Scientist: The target is a YopX protein domain-containing protein from Flavobacteriales: MTQWKFDSIIEEDKEHKIKGLNIWSHYWHCTDRKIEVRDPFEGQVYYFNEYEIDDGPEKVSFVAGEYANGKLGLYIKDELSGEKL

The starting antibody Fv is: VH: EVQLQESGPSLVKPSQTLSLTCSVTGDSITSGDWSWIRKFPGNKLEYMGYINYSGSTYYHPSLKSRISITRDTSKNQYYLQLNSVTTEDTATYYCARNPLEYWGQGTSVTVSS VL: DIVLTQSPATLSVTPGDSVSLSCRASQSLNIQRHWYQQKSHESPRLLIKYMKFLVSGIPSRFSGSGSGTDFTLSINSVETEDFGMYFCQQSYKVPLTFGGGTKLEIK

Structure prediction before any mutation:
Amino acid sequence: MTQWKFDSIIEEDKEHKIKGLNIWSHYWHCTDRKIEVRDPFEGQVYYFNEYEIDDGPEKVSFVAGEYANGKLGLYIKDELSGEKL
Amino acid sequence: EVQLQESGPSLVKPSQTLSLTCSVTGDSITSGDWSWIRKFPGNKLEYMGYINYSGSTYYHPSLKSRISITRDTSKNQYYLQLNSVTTEDTATYYCARNPLEYWGQGTSVTVSS
Amino acid sequence: DIVLTQSPATLSVTPGDSVSLSCRASQSLNIQRHWYQQKSHESPRLLIKYMKFLVSGIPSRFSGSGSGTDFTLSINSVETEDFGMYFCQQSYKVPLTFGGGTKLEIK
Repeated sequence: MTQWKFDSIIEEDKEHKIKGLNIWSHYWHCTDRKIEVRDPFEGQVYYFNEYEIDDGPEKVSFVAGEYANGKLGLYIKDELSGEKL
Repeated sequence: EVQLQESGPSLVKPSQTLSLTCSVTGDSITSGDWSWIRKFPGNKLEYMGYINYSGSTYYHPSLKSRISITRDTSKNQYYLQLNSVTTEDTATYYCARNPLEYWGQGTSVTVSS
Repeated sequence: DIVLTQSPATLSVTPGDSVSLSCRASQSLNIQRHWYQQKSHESPRLLIKYMKFLVSGIPSRFSGSGSGTDFTLSINSVETEDFGMYFCQQSYKVPLTFGGGTKLEIK
């Protein structure tokens, strides 16, 4: 089963790469799926959207959303933690 | 830094094909996603479509039957073709890099007999 | 298609005023909303990406906010260089769409 794990806090001035693609360099298209995740602070549960970056041969997906403290979290699939490159 | 420049005709006759070129410098077109946007008289913007880093294309549904976006990676250029134009295609056409932080200067195209 | 409705169509202000420009979406959006400025004879310029991220080099008097179907560009103490057109844009779903624009003009 696919598991979603916390990767990082999304920040404007940082690269956030998934399979070599920087999320800031592509539009994020919502799949309308809500994914249950836990924040990295106290483990509070959130339901964040899944997104896809438009791709030719392979879809690149991630989960992102805003915590109560205003920060944005980034989650990746556990099976995708390795780089394809 | 990344720079984009549109080129092509400023006047096209109805029923003809509009062909525009975007020349990109400062980065390879295989490292980004590249859009065409147009601005109509009256200040309405329309996102026409884009070609992504891997060469896949995405078009506005209202244009899908007559639009083509292609690229030539050896020339670091990408192209717009819009078939069967009418006077309603009169606009300023922009090329841009997604998520639209870098824009060309725009080129004015008039469709007229 | 997601329709973005901007209001007002024209906003006349004196430099130094603080203003808010409204954009309403035809469905709820998440953070996939952006703001652009376009001055006469210039290309659009990205101001705010993903609802609240101020683009590097844009003055801090610009800020973005919103929830659900509504989002707002705020300009704290308008300066003379701020006059021009403002467009909202969504990237939540294809086709990507822009609002109809708000003209900010000097009173």

Colleague: Every structure and binding outcome here is a prediction from modelling, not a measurement.

Scientist: Numbering each chain sequentially, the first round pairs VH S56H with VL Q32L. The serine grazes target D55 and G56, while the glutamine lies against target W28 and Y51 and hydrogen-bonds to W28's backbone. Does the pair compromise recognition?

Colleague: Yes, predicted recognition suffers, and no reliable pose emerges. Leucine cannot make that hydrogen bond, but either mutation could be responsible. The starting design remains our template, the running best.

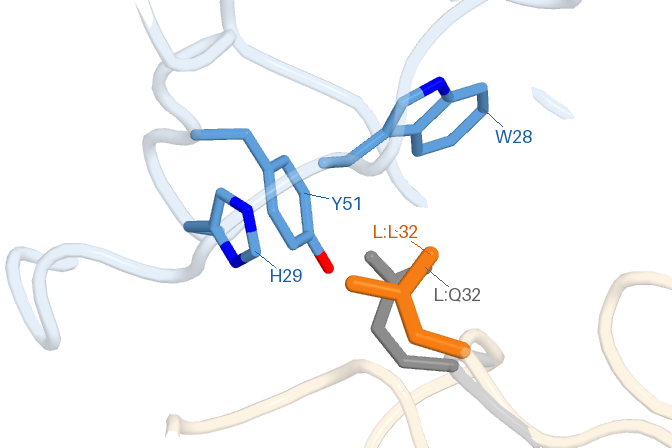
VL Q32L, overlaid on the earlier pose, with the old side chain gray, the new one orange and target W28, H29 and Y51 blue. Only one of the repeated predictions is pictured each time, with dashes for its possible hydrogen bonds; some don't hold up in repeat predictions, and the text doesn't count them.

Scientist: VL Y50 rests on target W24 and W28 and hydrogen-bonds to H26's backbone. Is binding enhanced by Y50Q?

Colleague: No, predicted binding is essentially unaltered. Glutamine still touches both tryptophans, which may suffice, although the backbone bond goes, as does one between VL Q89 and target Y27.

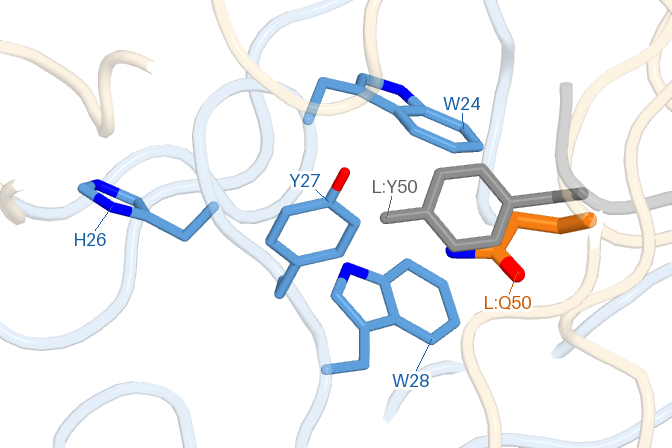
VL Y50Q beside target W24, H26, Y27 and W28.

Scientist: VH Y53 leans on target L21 and H26. Predict which way Y53R shifts affinity.

Colleague: Neither way; predicted affinity holds. Arginine keeps H26 and trades L21 for a salt bridge with target D55, apparently an even exchange.

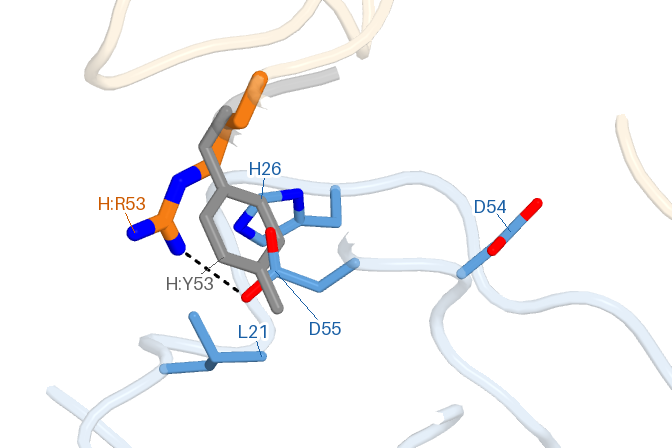
VH Y53R near target L21, H26, D54 and D55.

Scientist: VL S56 only brushes target E12. How would you describe the impact of S56K?

Colleague: Negligible, the model suggests. Lysine also just skims E12, probably too peripheral for the opposite charges to matter.

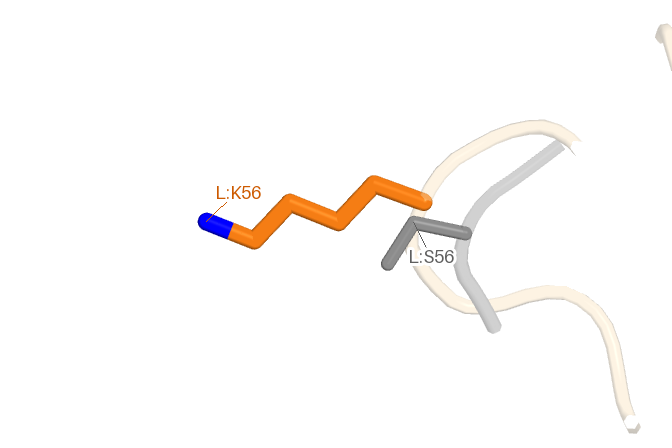
VL S56K, with no target residue close enough to draw.

Scientist: Back to VH Y53, against target L21 and H26. Does Y53I compromise recognition?

Colleague: No, predicted recognition is unaffected. Isoleucine hardly reaches L21, H26 or D55, and VH D33 now sits near the like-charged target D55. The tyrosine's packing seems dispensable.

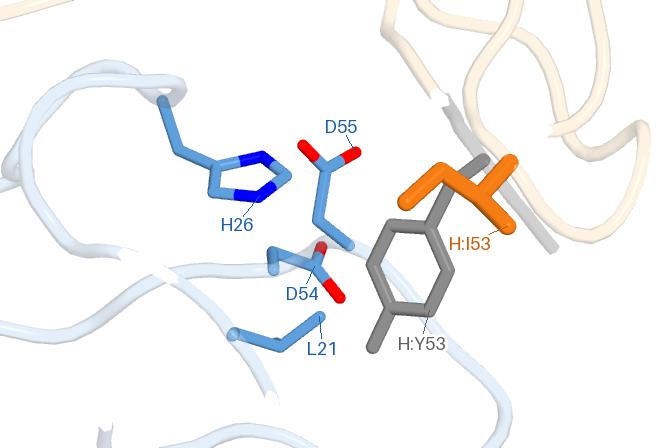
VH Y53I near target L21, H26, D54 and D55.

Scientist: VL Q32 contacts target W28 and Y51, and VL F53 covers target E12, W24 and L72. Is binding enhanced by Q32F with F53H?

Colleague: No, it is predicted to diminish, with no dependable pose. Phenylalanine could crowd the glutamine's site, or histidine could suit the largely hydrophobic patch poorly. Both variants replacing VL Q32 lose ground, but neither isolates it.

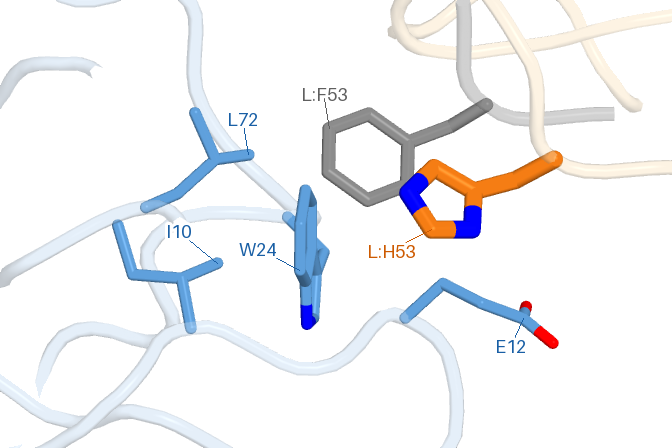
VL F53H with target I10, E12, W24 and L72.

Scientist: VL L96 sits against target Y27. Which direction does L96Y move affinity?

Colleague: Neither, by prediction. Tyrosine preserves the contact, and VH Y53 picks up target D55. Either side chain seems to offer enough nonpolar surface, so the template stands.

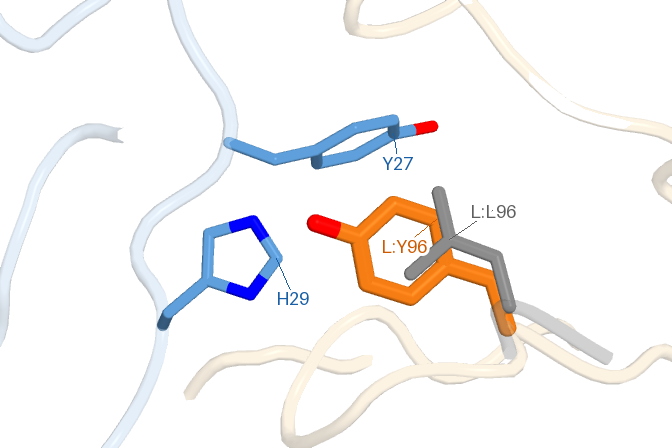
VL L96Y beside target Y27 and H29.

Scientist: VH S31 has no lasting target contact, and VL N30 hydrogen-bonds to target Y51. What is the impact of VH S31D with VL N30D?

Colleague: Positive, according to the prediction, and this becomes the template. VL D30 bonds to both target N49 and Y51, and VH P99 gains target W24. That comes despite VL Q32 losing its backbone bond and VL K49 its salt bridge with target E12. A carboxylate accepting hydrogen bonds from both neighbors is a plausible cause, as VH D31 still makes no steady contact, but the mutations are not separated.

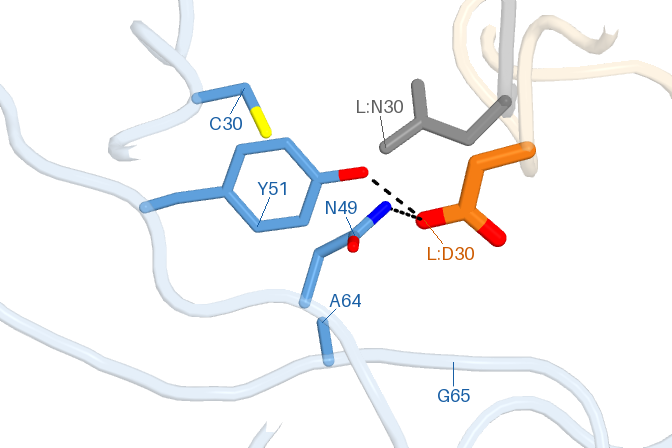
VL N30D among target C30, N49, Y51, A64 and G65.

Scientist: VH Y50 hydrogen-bonds to target H29, and VL I31 nestles against target W28 and L72. Does VH Y50F with VL I31T compromise recognition?

Colleague: Yes, in the model, so both are dropped. Phenylalanine lacks the hydroxyl and loses steady contact, while the smaller, more polar threonine merely grazes W28, Y51 and L72. Either loss could explain it.

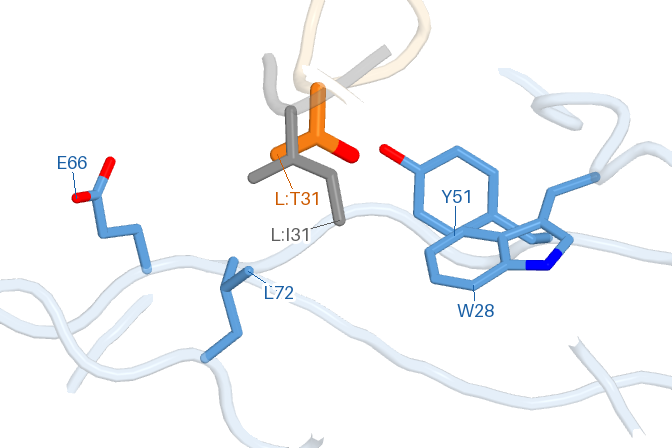
VL I31T near target W28, Y51, E66 and L72.

Scientist: VH G32 makes no consistent target contact. Is binding enhanced by G32Y?

Colleague: No, computed binding is about the same, and the glycine stays. Tyrosine reaches target S25, but VH P99 leaves target W24 and VL Y50 loses a hydrogen bond to target W28, perhaps cancelling the gain.

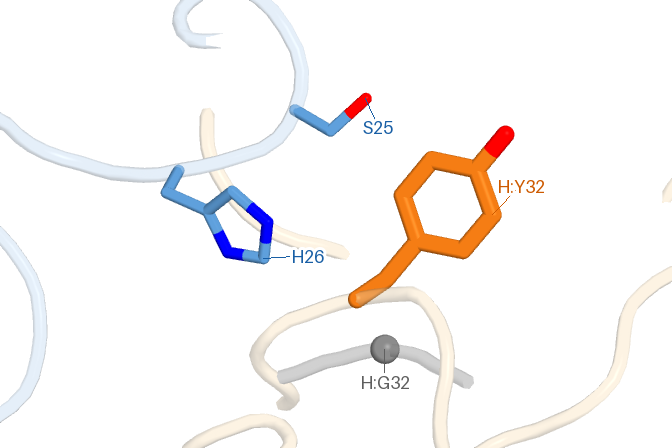
VH G32Y beside target S25 and H26.

Scientist: VH S56 skims target D55. Predict how S56D shifts affinity.

Colleague: It is expected to stay level. Aspartate only brushes target D55 and G56, perhaps too loosely for repulsion to count.

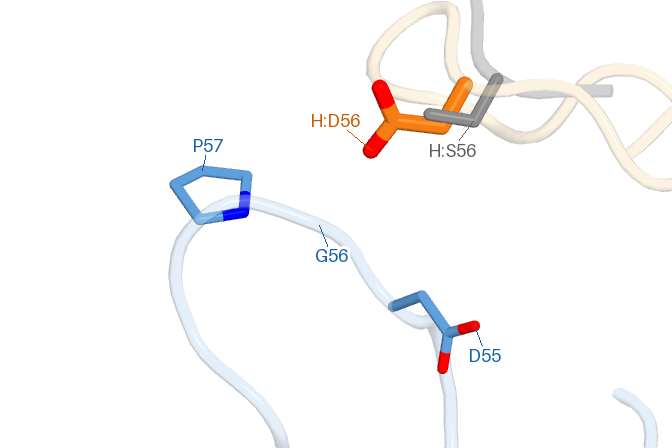
VH S56D near target D55, G56 and P57.

Scientist: VL K49, in the framework, now rests on target W24. How would you describe the impact of K49P?

Colleague: Negligible, as modelled. Proline gives up W24 and just grazes target E12. Nearby contacts reshuffle, with VL I31 swapping target W28 for A64, so the lysine appears nonessential.

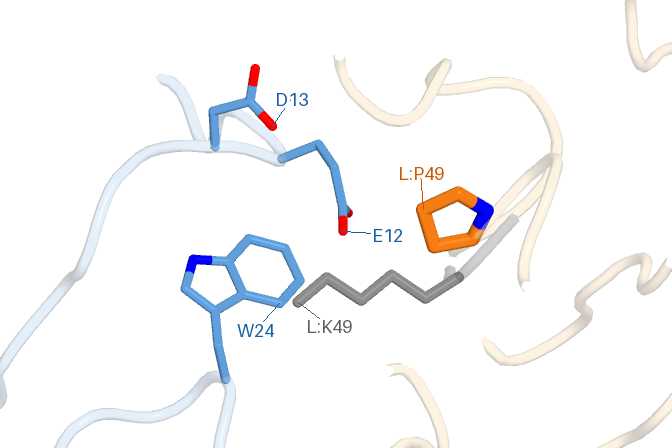
VL K49P near target E12, D13 and W24.

Scientist: VH D33 touches and hydrogen-bonds to target H26, and VL S91 sits against target Y27. Does VH D33N with VL S91V compromise recognition?

Colleague: Yes, predicted recognition is compromised, and the template is unchanged. Asparagine bonds to target D55 instead, and VH Y53 also abandons H26 for D55 and G56. Valine keeps Y27. Releasing H26 may be the cost, though valine's extra bulk cannot be ruled out.

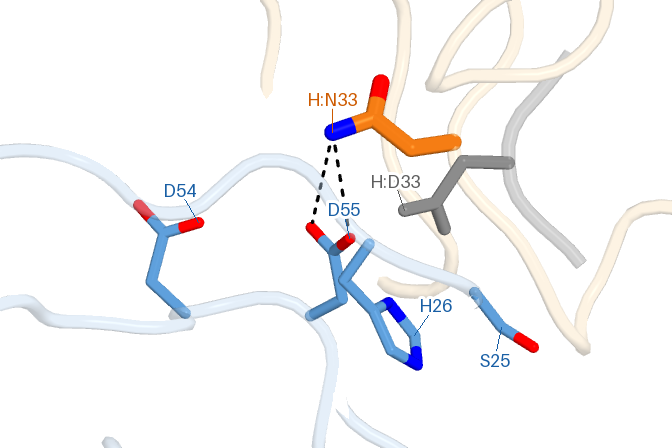
VH D33N with target S25, H26, D54 and D55.

Scientist: VL V94 has no stable contact with the target. Is binding enhanced by V94R?

Colleague: Yes, predicted binding is enhanced, making this the template. Arginine lies against target H29 and hydrogen-bonds to it, and VL Y92 gains a backbone-to-backbone bond with target C30. The long side chain seems to bridge a gap valine cannot, outweighing VH Y58's lost hold on target D55.

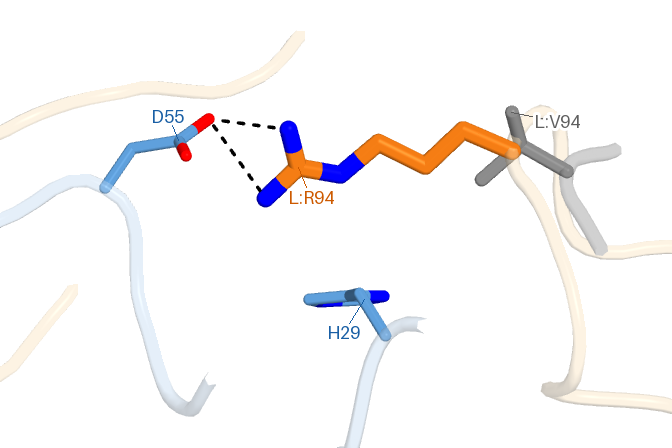
VL V94R beside target H29 and D55.

Scientist: VH Y53 contacts target L21 and H26, and VL D30 bonds to target N49 and Y51. Which way does VH Y53H with VL D30S shift affinity?

Colleague: Downward, by prediction, so neither is kept. Histidine retains H26 and bonds to target D55, while serine holds Y51 but loses N49. Since VH 53 tolerates arginine and isoleucine, I suspect the serine, without proof.

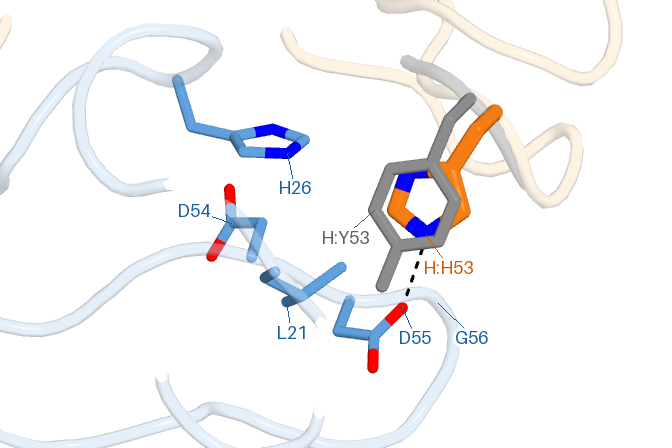
VH Y53H near target L21, H26, D54, D55 and G56.

Scientist: VH G32 still lacks a steady contact. What is the impact of G32Y now that the template carries VL R94?

Colleague: Positive in this prediction, and it joins the template. Tyrosine again meets target S25, but VH P99 keeps target W24. VL M51 gains target L72 and VL R94 gains target D54, although VL Y50 loses its bond to target H26's backbone. The arginine may favor a pose in which the ring adds contact at less cost.

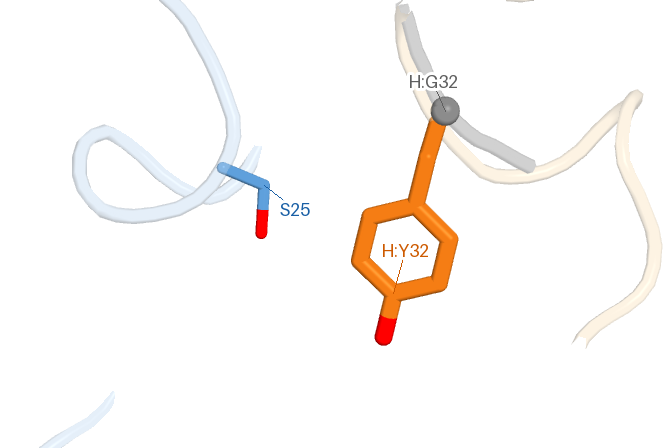
VH G32Y beside target S25.

Scientist: VH L100 presses against target Y27. Does L100P compromise recognition?

Colleague: Yes, predicted recognition weakens. Proline makes no steady contact, and VH N98 also loses Y27, though VL R94 now touches it. Proline probably removes useful packing and may distort CDR-H3, so leucine stays.

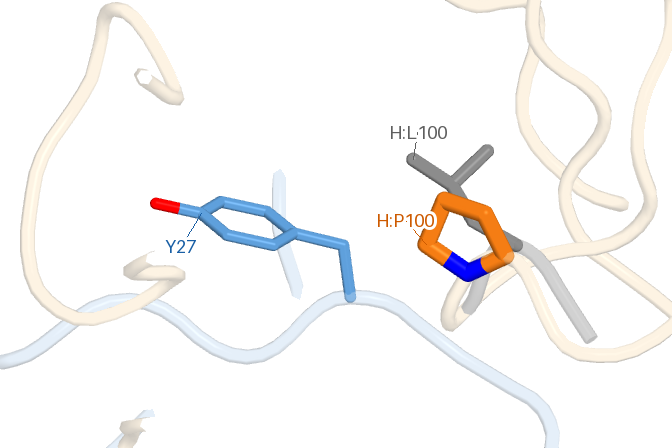
VH L100P beside target Y27.

Scientist: Which design is best overall?

Colleague: The one carrying VH S31D and G32Y with VL N30D and V94R. It is predicted to bind far better than the start, with moderate confidence in the interface. Its sequence is: VH: EVQLQESGPSLVKPSQTLSLTCSVTGDSITDYDWSWIRKFPGNKLEYMGYINYSGSTYYHPSLKSRISITRDTSKNQYYLQLNSVTTEDTATYYCARNPLEYWGQGTSVTVSS VL: DIVLTQSPATLSVTPGDSVSLSCRASQSLDIQRHWYQQKSHESPRLLIKYMKFLVSGIPSRFSGSGSGTDFTLSINSVETEDFGMYFCQQSYKRPLTFGGGTKLEIK

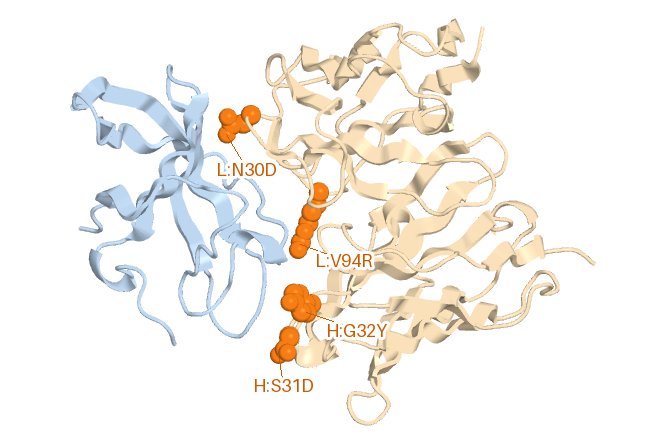
The final complex, with the target pale blue, the binder pale orange and side chains that differ from the start as orange spheres.

Scientist: So what does this target want from a binder?

Colleague: The predictions favor enclosing its stretch from W24 to C30. Target Y27 is surrounded by VH Y47, N98, P99 and L100 and VL S91 and L96, with a hydrogen bond from VL Q89. Target W24, W28 and L72 take largely hydrophobic cover from VL I31, Y50 and F53, though glutamine can serve at VL 50.

Around that core, the favored partners are aspartate at VL 30 for target N49 and Y51, aspartate at VH 33 for target H26, and arginine at VL 94 for target H29 and D54. With that arginine present, tyrosine at VH 32 helps at target S25. VL K52 and K93 form salt bridges with target E66 and D32, but neither is tested by mutation.

The predictions argue against proline at VH 100. More tentatively, since the evidence comes from paired mutations, they discourage replacing VH D33 or Y50, or VL D30, I31, Q32 or F53. Adding charge at VH 53, VH 56 or VL 56 brings no predicted gain.